Q: The target is redox-active disulfide protein 1 from Ferroglobus placidus: MKFLMNNKSIFTDFDKTDKMLYIPPLEVKMEVRKMVVIKLLTSPTCPYCPRAREVLRKFAQERDDVIVVELSVTTEEGLKEAMKYGISGVPAIIINDRYVLLGVPRIEELRRLVEEAKGVIA

The starting design is a 90-residue minibinder: MFDELYKAFRDAFKEMLKAGRKVDNLEEAIKILQKFWKRMEKILEEFEKKNDEDIPPAVMAEYDEIFLILAIRIYKQVEKKNKKKKKKKK

Predicted starting complex, target first:
């Protein structure tokens, strides 16, 4: 039980038989690939967006469980995201389509919310 | 000091809203929004260049927020028009 909670690729540790310990490789890959998607909403005239972009770049560079996607509100996709979450100012950060941060994020806020997002998914 | 900037953005926003009322499809609406965003960039650039003075980030952010609010309004107006056209064209 504890090994499944640790997400350390110990996914077949039952006391019964070796046959029951086998898990298809595809399913193992899906568990290891618990990714958090962070959307950064920006605009071309946004004075604080370059700083937010740099913070997110550094945050994602130091880890392998985060994908950052930048969406400009000058595109239909970016504008629709702003409308979906009631966002009227940028930069805005949307984490796994559940958590919204307004303004330039702090690294500690990002760490906390990414871990919360992974817990909800898991 | 910022009276000139205010008037330029006021005029640009008025023109943007007027142009948005004439548009009946979402693709054209996005093109209009992109056009006026570029105009906003030019207004800021020309103001800073002319006055040899940086615009405070908080002032830039305020106009950027207003633009986004107006852009959303225009998009929703066109979206409503498209729904009416679909019903009528049946």
């Amino acid at each position: 039980m504890k090994f499944l909670m640790n997400n350390k690729s110990i996914f077949t540790d039952f006391d019964k038989t070796d046959k029951m310990l086998y898990i298809p490789p595809l399913e193992v890959k899906m568990e290891v690939r618990k990714m958090v998607v962070i959307k950064l909403l920006t605009s071309p005239t946004c004075p604080y967006c370059p700083r937010a972009r740099e913070v997110l770049r550094k945050f994602a560079q130091e880890r392998d469980d985060v994908i950052v996607v930048e969406l400009s509100v000058t595109t239909e996709e970016g504008l629709k995201e702003a409308m979906k979450y009631g966002i009227s100012g940028v930069p805005a950060i949307i984490i796994n389509d559940r958590y919204v941060l307004l303004g330039v994020p702090r690294i500690e806020e990002l760490r906390r919310l990414v871990e919360e997002a992974k817990g909800v998914i898991a | 000091m910022f009276d000139e900037l205010y008037k330029a953005f006021r005029d640009a926003f008025k023109e943007m809203l007027k142009a948005g009322r004439k548009v009946d499809n979402l693709e054209e609406a996005i093109k209009i929004l992109q056009k006026f965003w570029k105009r906003m960039e030019k207004i800021l650039e020309e103001f800073e260049k002319k006055n040899d003075e940086d615009i405070p980030p908080a002032v830039m952010a305020e106009y950027d927020e207003i633009f986004l609010i107006l852009a959303i309004r225009i998009y929703k107006q066109v979206e409503k028009k498209n729904k009416k056209k679909k019903k009528k064209k049946k």

Where do they meet?

A: The site spans the target's S43 to Y48 and much of V73 to V90. From binder helix 2, W37 lies across target S43, P44, T45, V73 and T74. From helix 3, D64 hydrogen-bonds to target S43 and T45, while L68, I72 and Y75 cover a patch including target V73, L79 and M83. All structures and effects here are computed predictions, unconfirmed by experiment.

Q: With that as the working design, what do L26E, Q34L and I72N do in the first trial?

A: The predicted effect is strongly negative. Binder L34 touches more of the target but cannot keep glutamine's hydrogen bond to the T74 backbone. Binder N72 gains a bond to the target's I87 backbone, while W37 loses its bond to target T45. No single substitution can be blamed.

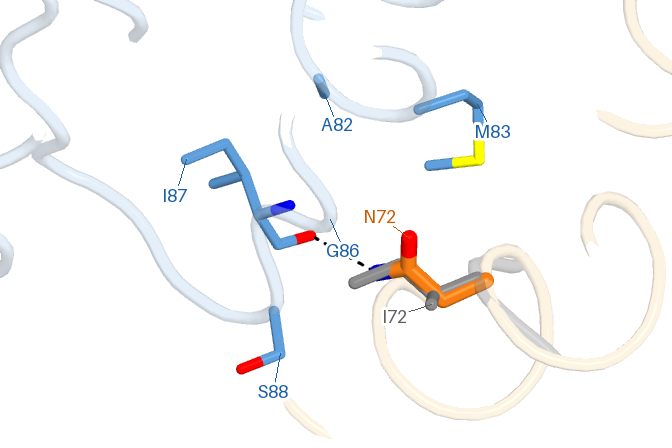
I72N near target M83, G86 and I87, with the old binder laid onto the new pose; the old side chain is gray, the new orange and target residues blue. Only one of the repeated predictions is pictured each time, with dashes for its possible hydrogen bonds; only those that persist from model to model count as bonds in the text.

Q: What about L26E with M60H?

A: That scores far below the working design. Binder E26 only grazes target E76, as leucine did. Binder H60 adds a hydrogen bond to the target's T45 backbone, but D64 loses its bond to target S43. This exchange hardly explains so large a drop.

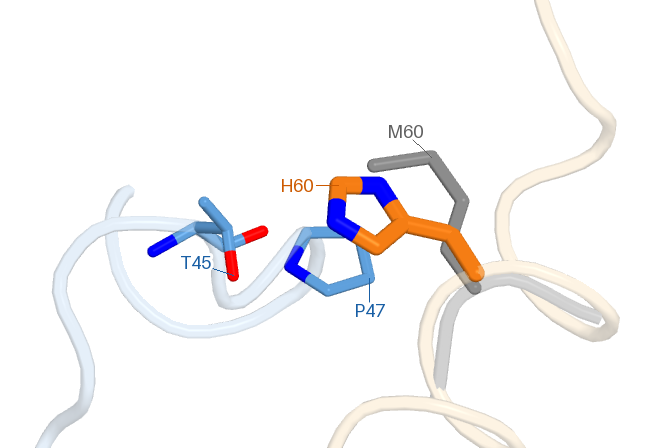
M60H beside target T45 and P47.

Q: And W37L, D64N and F67Y?

A: The predicted effect is negative. The smaller binder L37 retains only target T74, while N64 still bonds to target S43 and T45. Binder Y67 newly reaches target L79 and hydrogen-bonds to the V73 backbone. Losing tryptophan's broad ring may outweigh that gain.

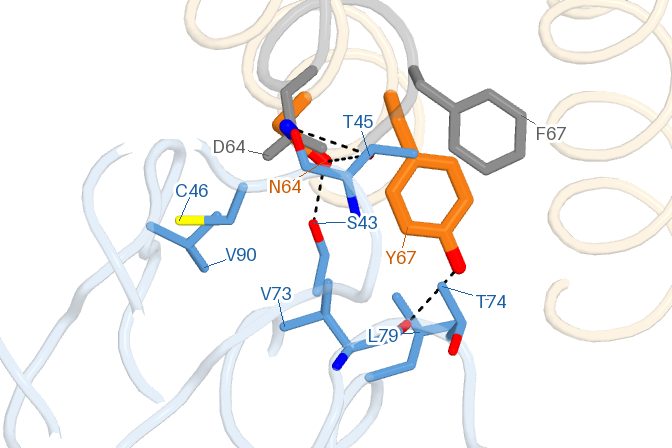
D64N and F67Y among target S43, T45, V73 and L79.

Q: How do M40F, D64N and A71Q fare?

A: They score far below the working design, and the binder cannot be placed reliably. Binder M40 and D64 both met target T45, so disturbing that contact is one possible cause.

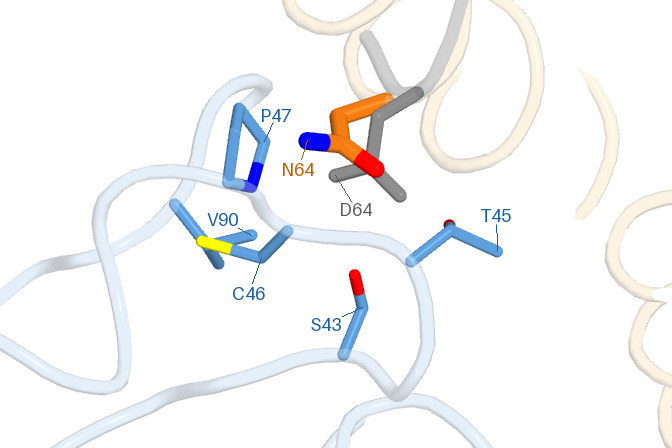
D64N near target S43 and T45, with the variant laid onto the earlier pose.

Q: What happens with L26T, W37K and E41D?

A: The effect is strongly negative, with the predicted arrangement uncertain. Binder W37 and E41 both lay against target P44 and T45, which a flexible lysine and a shorter aspartate may cover poorly.

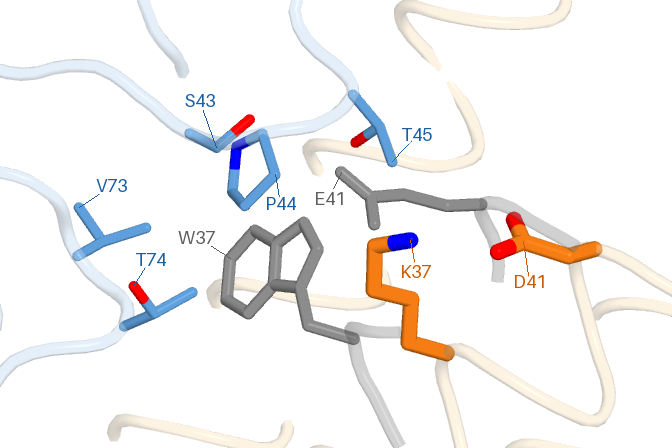
W37K and E41D with target P44, T45 and T74.

Q: Suppose the substitutions are Q34E, D64Q and I72F?

A: The variant falls far below the working design and yields no dependable complex. Glutamate cannot donate a hydrogen bond as binder Q34 may to the target's T74 backbone, and glutamine may be too long to replace binder D64.

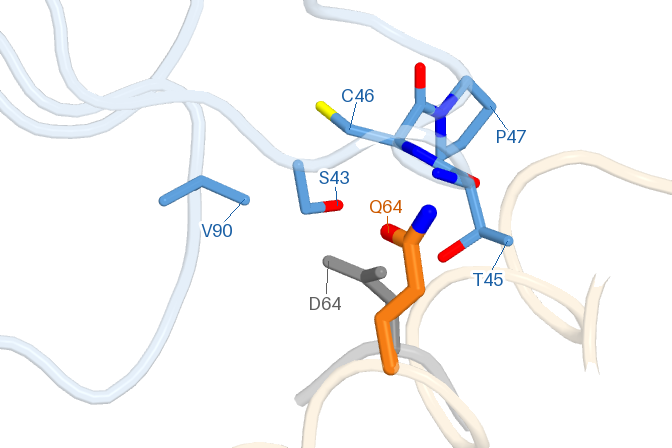
D64Q by target S43 and T45, with the variant overlaid on the earlier pose.

Q: And Q34E with Y75Q and K76N?

A: The predicted effect is large and negative, and the new contacts are unclear. The substitutions remove binder Y75's ring, which rested on target E76, L79, K80 and M83, though its share of the loss is unknown.

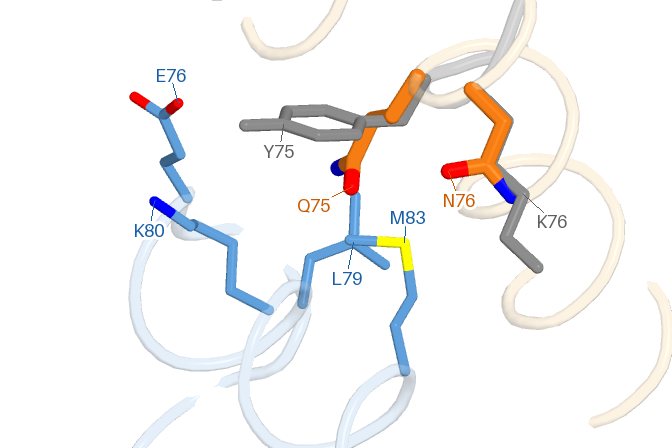
Y75Q and K76N near target E76, L79 and M83, with the variant set onto the earlier pose.

Q: What comes of A61I, E65N and Y75T?

A: Together they score far below the working design. Binder I61 keeps alanine's partners, but N65 loses the hydrogen bond to target S88, and the short threonine reaches only target M83. Either loss could matter.

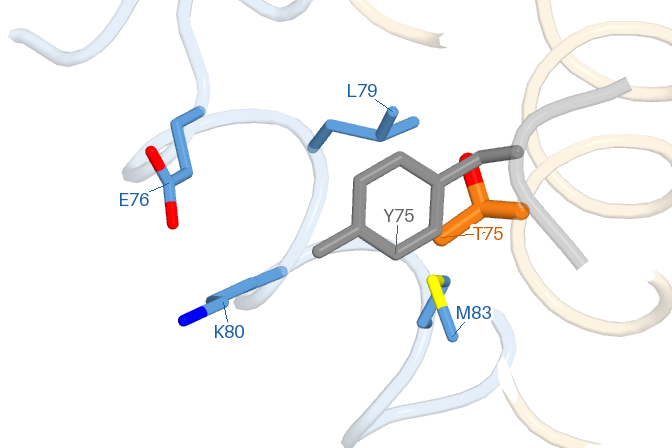
Y75T with target E76, L79, K80 and M83.

Q: How about L44I, I69H and K76Q?

A: The predicted effect is about neutral, so the working design stays. Binder I44 and Q76 still touch target T45 and M83, respectively. Binder H69 loses isoleucine's contact with target S88, suggesting that contact is dispensable.

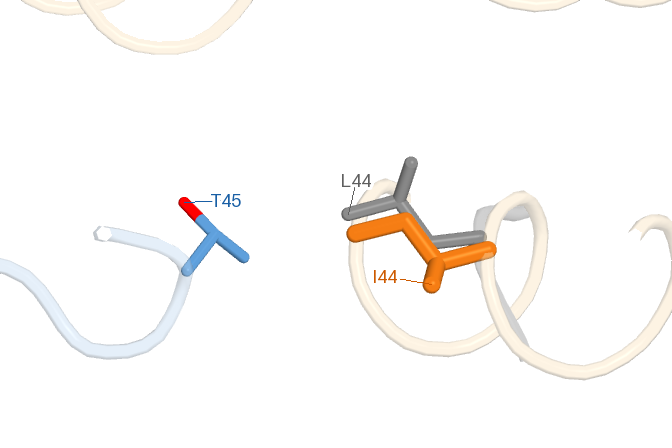
L44I beside target T45.

Q: What do M40I and Y75I give?

A: A strongly negative predicted effect. Binder I40 only brushes target T45, and I75 keeps target L79 and M83 but loses K80 and the E76 hydrogen bond. Isoleucine preserves hydrophobicity but may lack the reach.

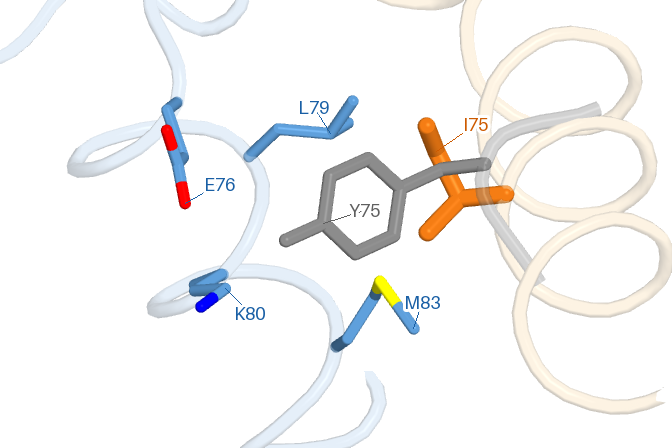
Y75I with target E76, L79, K80 and M83.

Q: And a trial of P57E, A58N and K76Y?

A: It scores far below the working design. All three positions keep their partners, and binder E57 even adds a salt bridge to target R51. The contacts do not explain the drop.

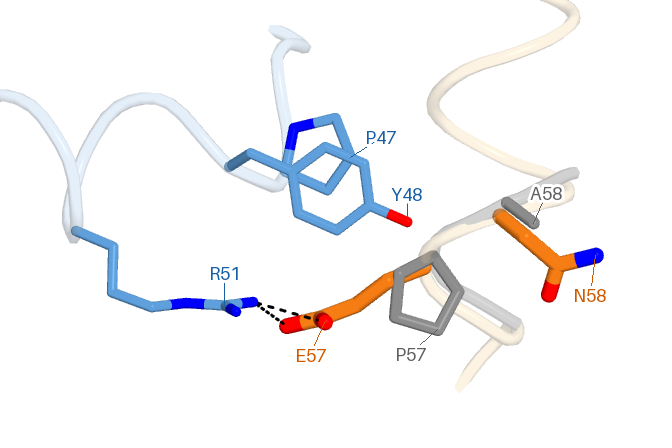
P57E and A58N near target P47, Y48 and R51.

Q: What about M40K, P57L and A58M?

A: The predicted effect is strongly negative, with no trustworthy placement. Lysine brings a charge where binder M40 met target T45, and leucine replaces a rigid proline against target P47 and Y48. Either might spoil the fit.

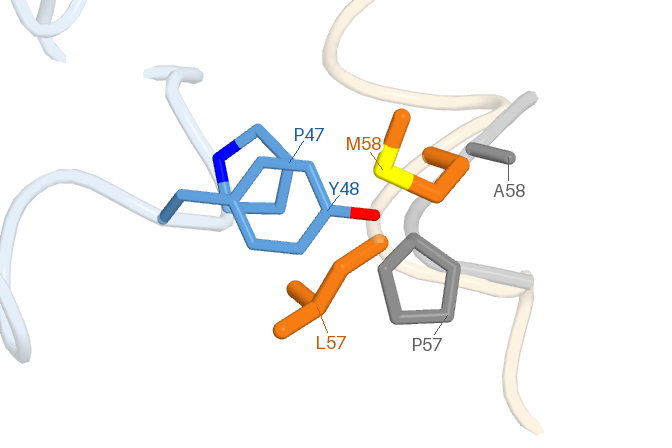
P57L and A58M by target P47 and Y48, with the variant laid onto the earlier pose.

Q: How do P57D, F67Y and Y75K do?

A: They score above the working design, and all three are carried forward. Binder D57 keeps proline's partners. Where phenylalanine made no lasting contact, binder Y67 touches target V73 and L79, its added hydroxyl allowing a bond to the V73 backbone. Binder K75 trades tyrosine's broad coverage for a bond to the target's M83 backbone, while binder I30 and L33 pick up target L79. The backbone bonds plausibly help, but neither is isolated.

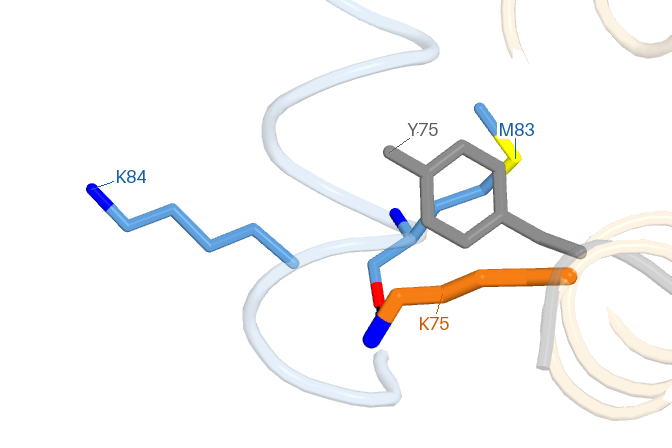
Y75K near target M83 and K84, with the old binder laid onto the new pose.

Q: From this new working design, what do Y63F, L68V and K75E do?

A: The predicted effect is strongly negative, leaving the binder's position in doubt. Valine shortens binder L68, which met target V73, S88 and G89, and glutamate cannot donate lysine's hydrogen bond to target M83. Both may contribute.

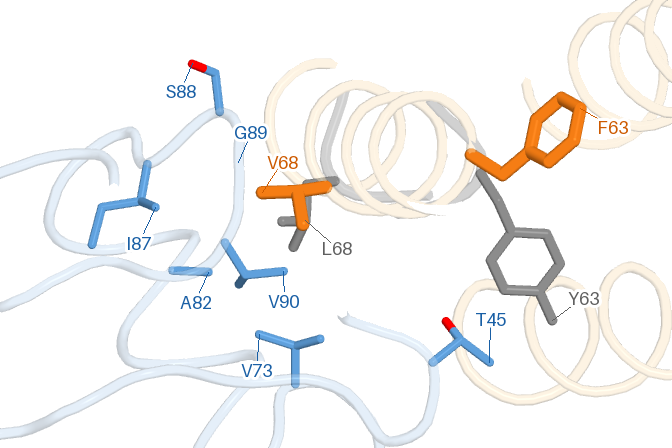
L68V and Y63F with target T45, V73, S88 and G89.

Q: And I30Y, Y67G and I72L?

A: That variant lands far below the working design. Binder Y30 keeps isoleucine's partners and L72 stays against target G86 and S88, but glycine gives up all of Y67's contacts. That loss is a likely cause, and glycine also tends to destabilize helices.

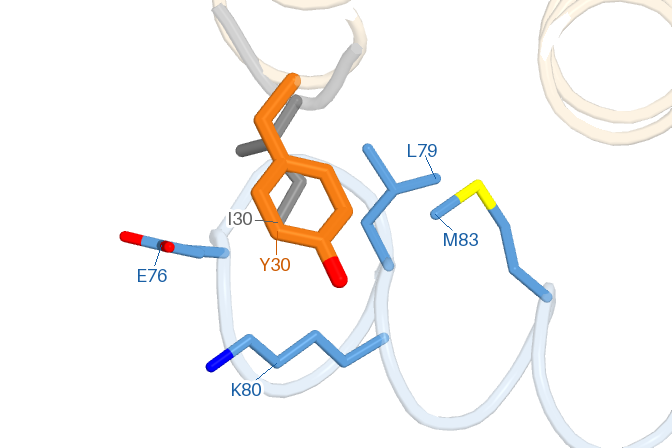
I30Y against target E76, L79, K80 and M83.

Q: What about M60H with Y63M?

A: The predicted effect is positive, and both join the working design. Binder H60 still touches target T45 and P47, and M63 still touches T45, so the contacts leave the gain unexplained. M60H scored poorly alongside L26E, but both its companion and the background differ here.

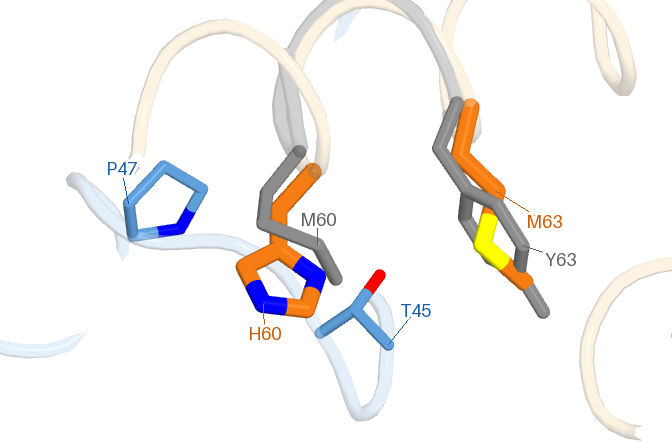
M60H and Y63M beside target T45 and P47.

Q: What follows from L68N and K75M?

A: They score far below the working design, without a reliable docked arrangement. Asparagine puts a polar group where leucine met the target's nonpolar V73, and methionine lacks lysine's amine for bonding to target M83. Either could be responsible.

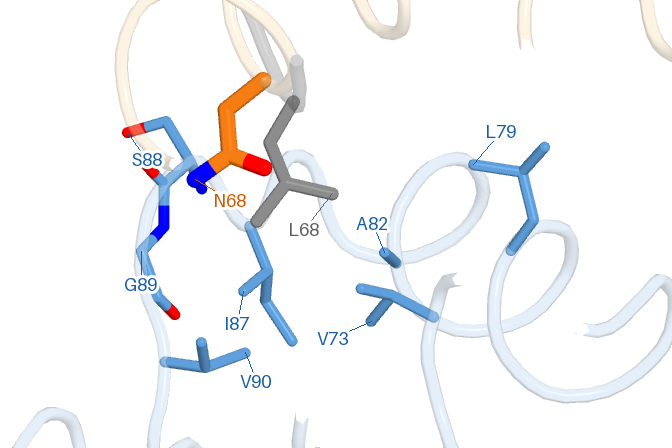
L68N near target V73, S88 and G89, with the variant overlaid on the earlier pose.

Q: And L5I with W37L?

A: The predicted effect is strongly negative. Binder position 5 has no stable target contact either way. Binder L37 keeps target T74 but loses P44 and T45, and binder Q34 and D64 lose their bonds to target T74 and T45, respectively. Tryptophan's removal is the likelier cause, though L5I could affect the fold.

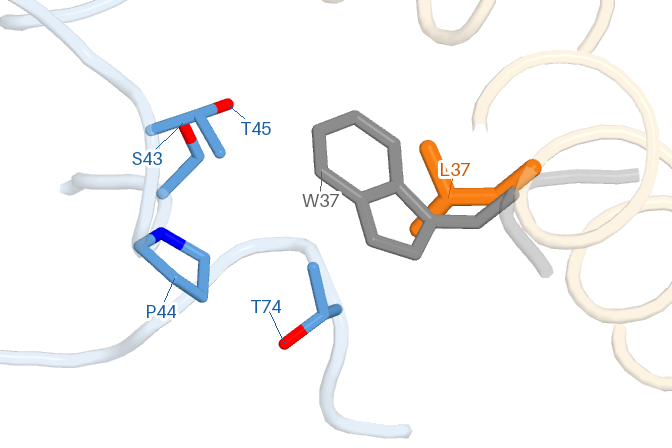
W37L with target S43, P44, T45 and T74.

Q: Which design comes out best overall?

A: The one carrying P57D, M60H, Y63M, F67Y and Y75K, which scores above the start and has a confidently predicted interface: MFDELYKAFRDAFKEMLKAGRKVDNLEEAIKILQKFWKRMEKILEEFEKKNDEDIPDAVHAEMDEIYLILAIRIKKQVEKKNKKKKKKKK

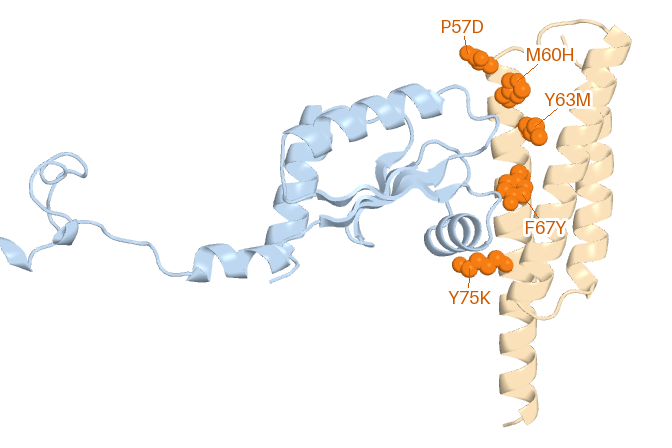
The final complex, with the target pale blue, the binder pale orange and side chains that differ from the start as orange spheres.

Q: So what does this target want from a binder?

A: Substitutions always came in groups, so these preferences are inferred. At the target's S43 to P47 loop, the predictions favor a broad aromatic at binder position 37 and a short hydrogen-bonding side chain like D64, with binder D57, H60 and M63 alongside. Over target V73, L79, M83 and the loop around S88, they favor nonpolar binder residues: L26, I30, L33, L68, A71 and I72. They also favor hydrogen bonds to the target's backbone, from binder Q34, Y67 and K75 to T74, V73 and M83, respectively.

The predictions disfavor variants that shrink binder W37, Y67 or L68, or remove the amine of K75. An added salt bridge or hydrogen bond does not by itself ensure stronger predicted binding.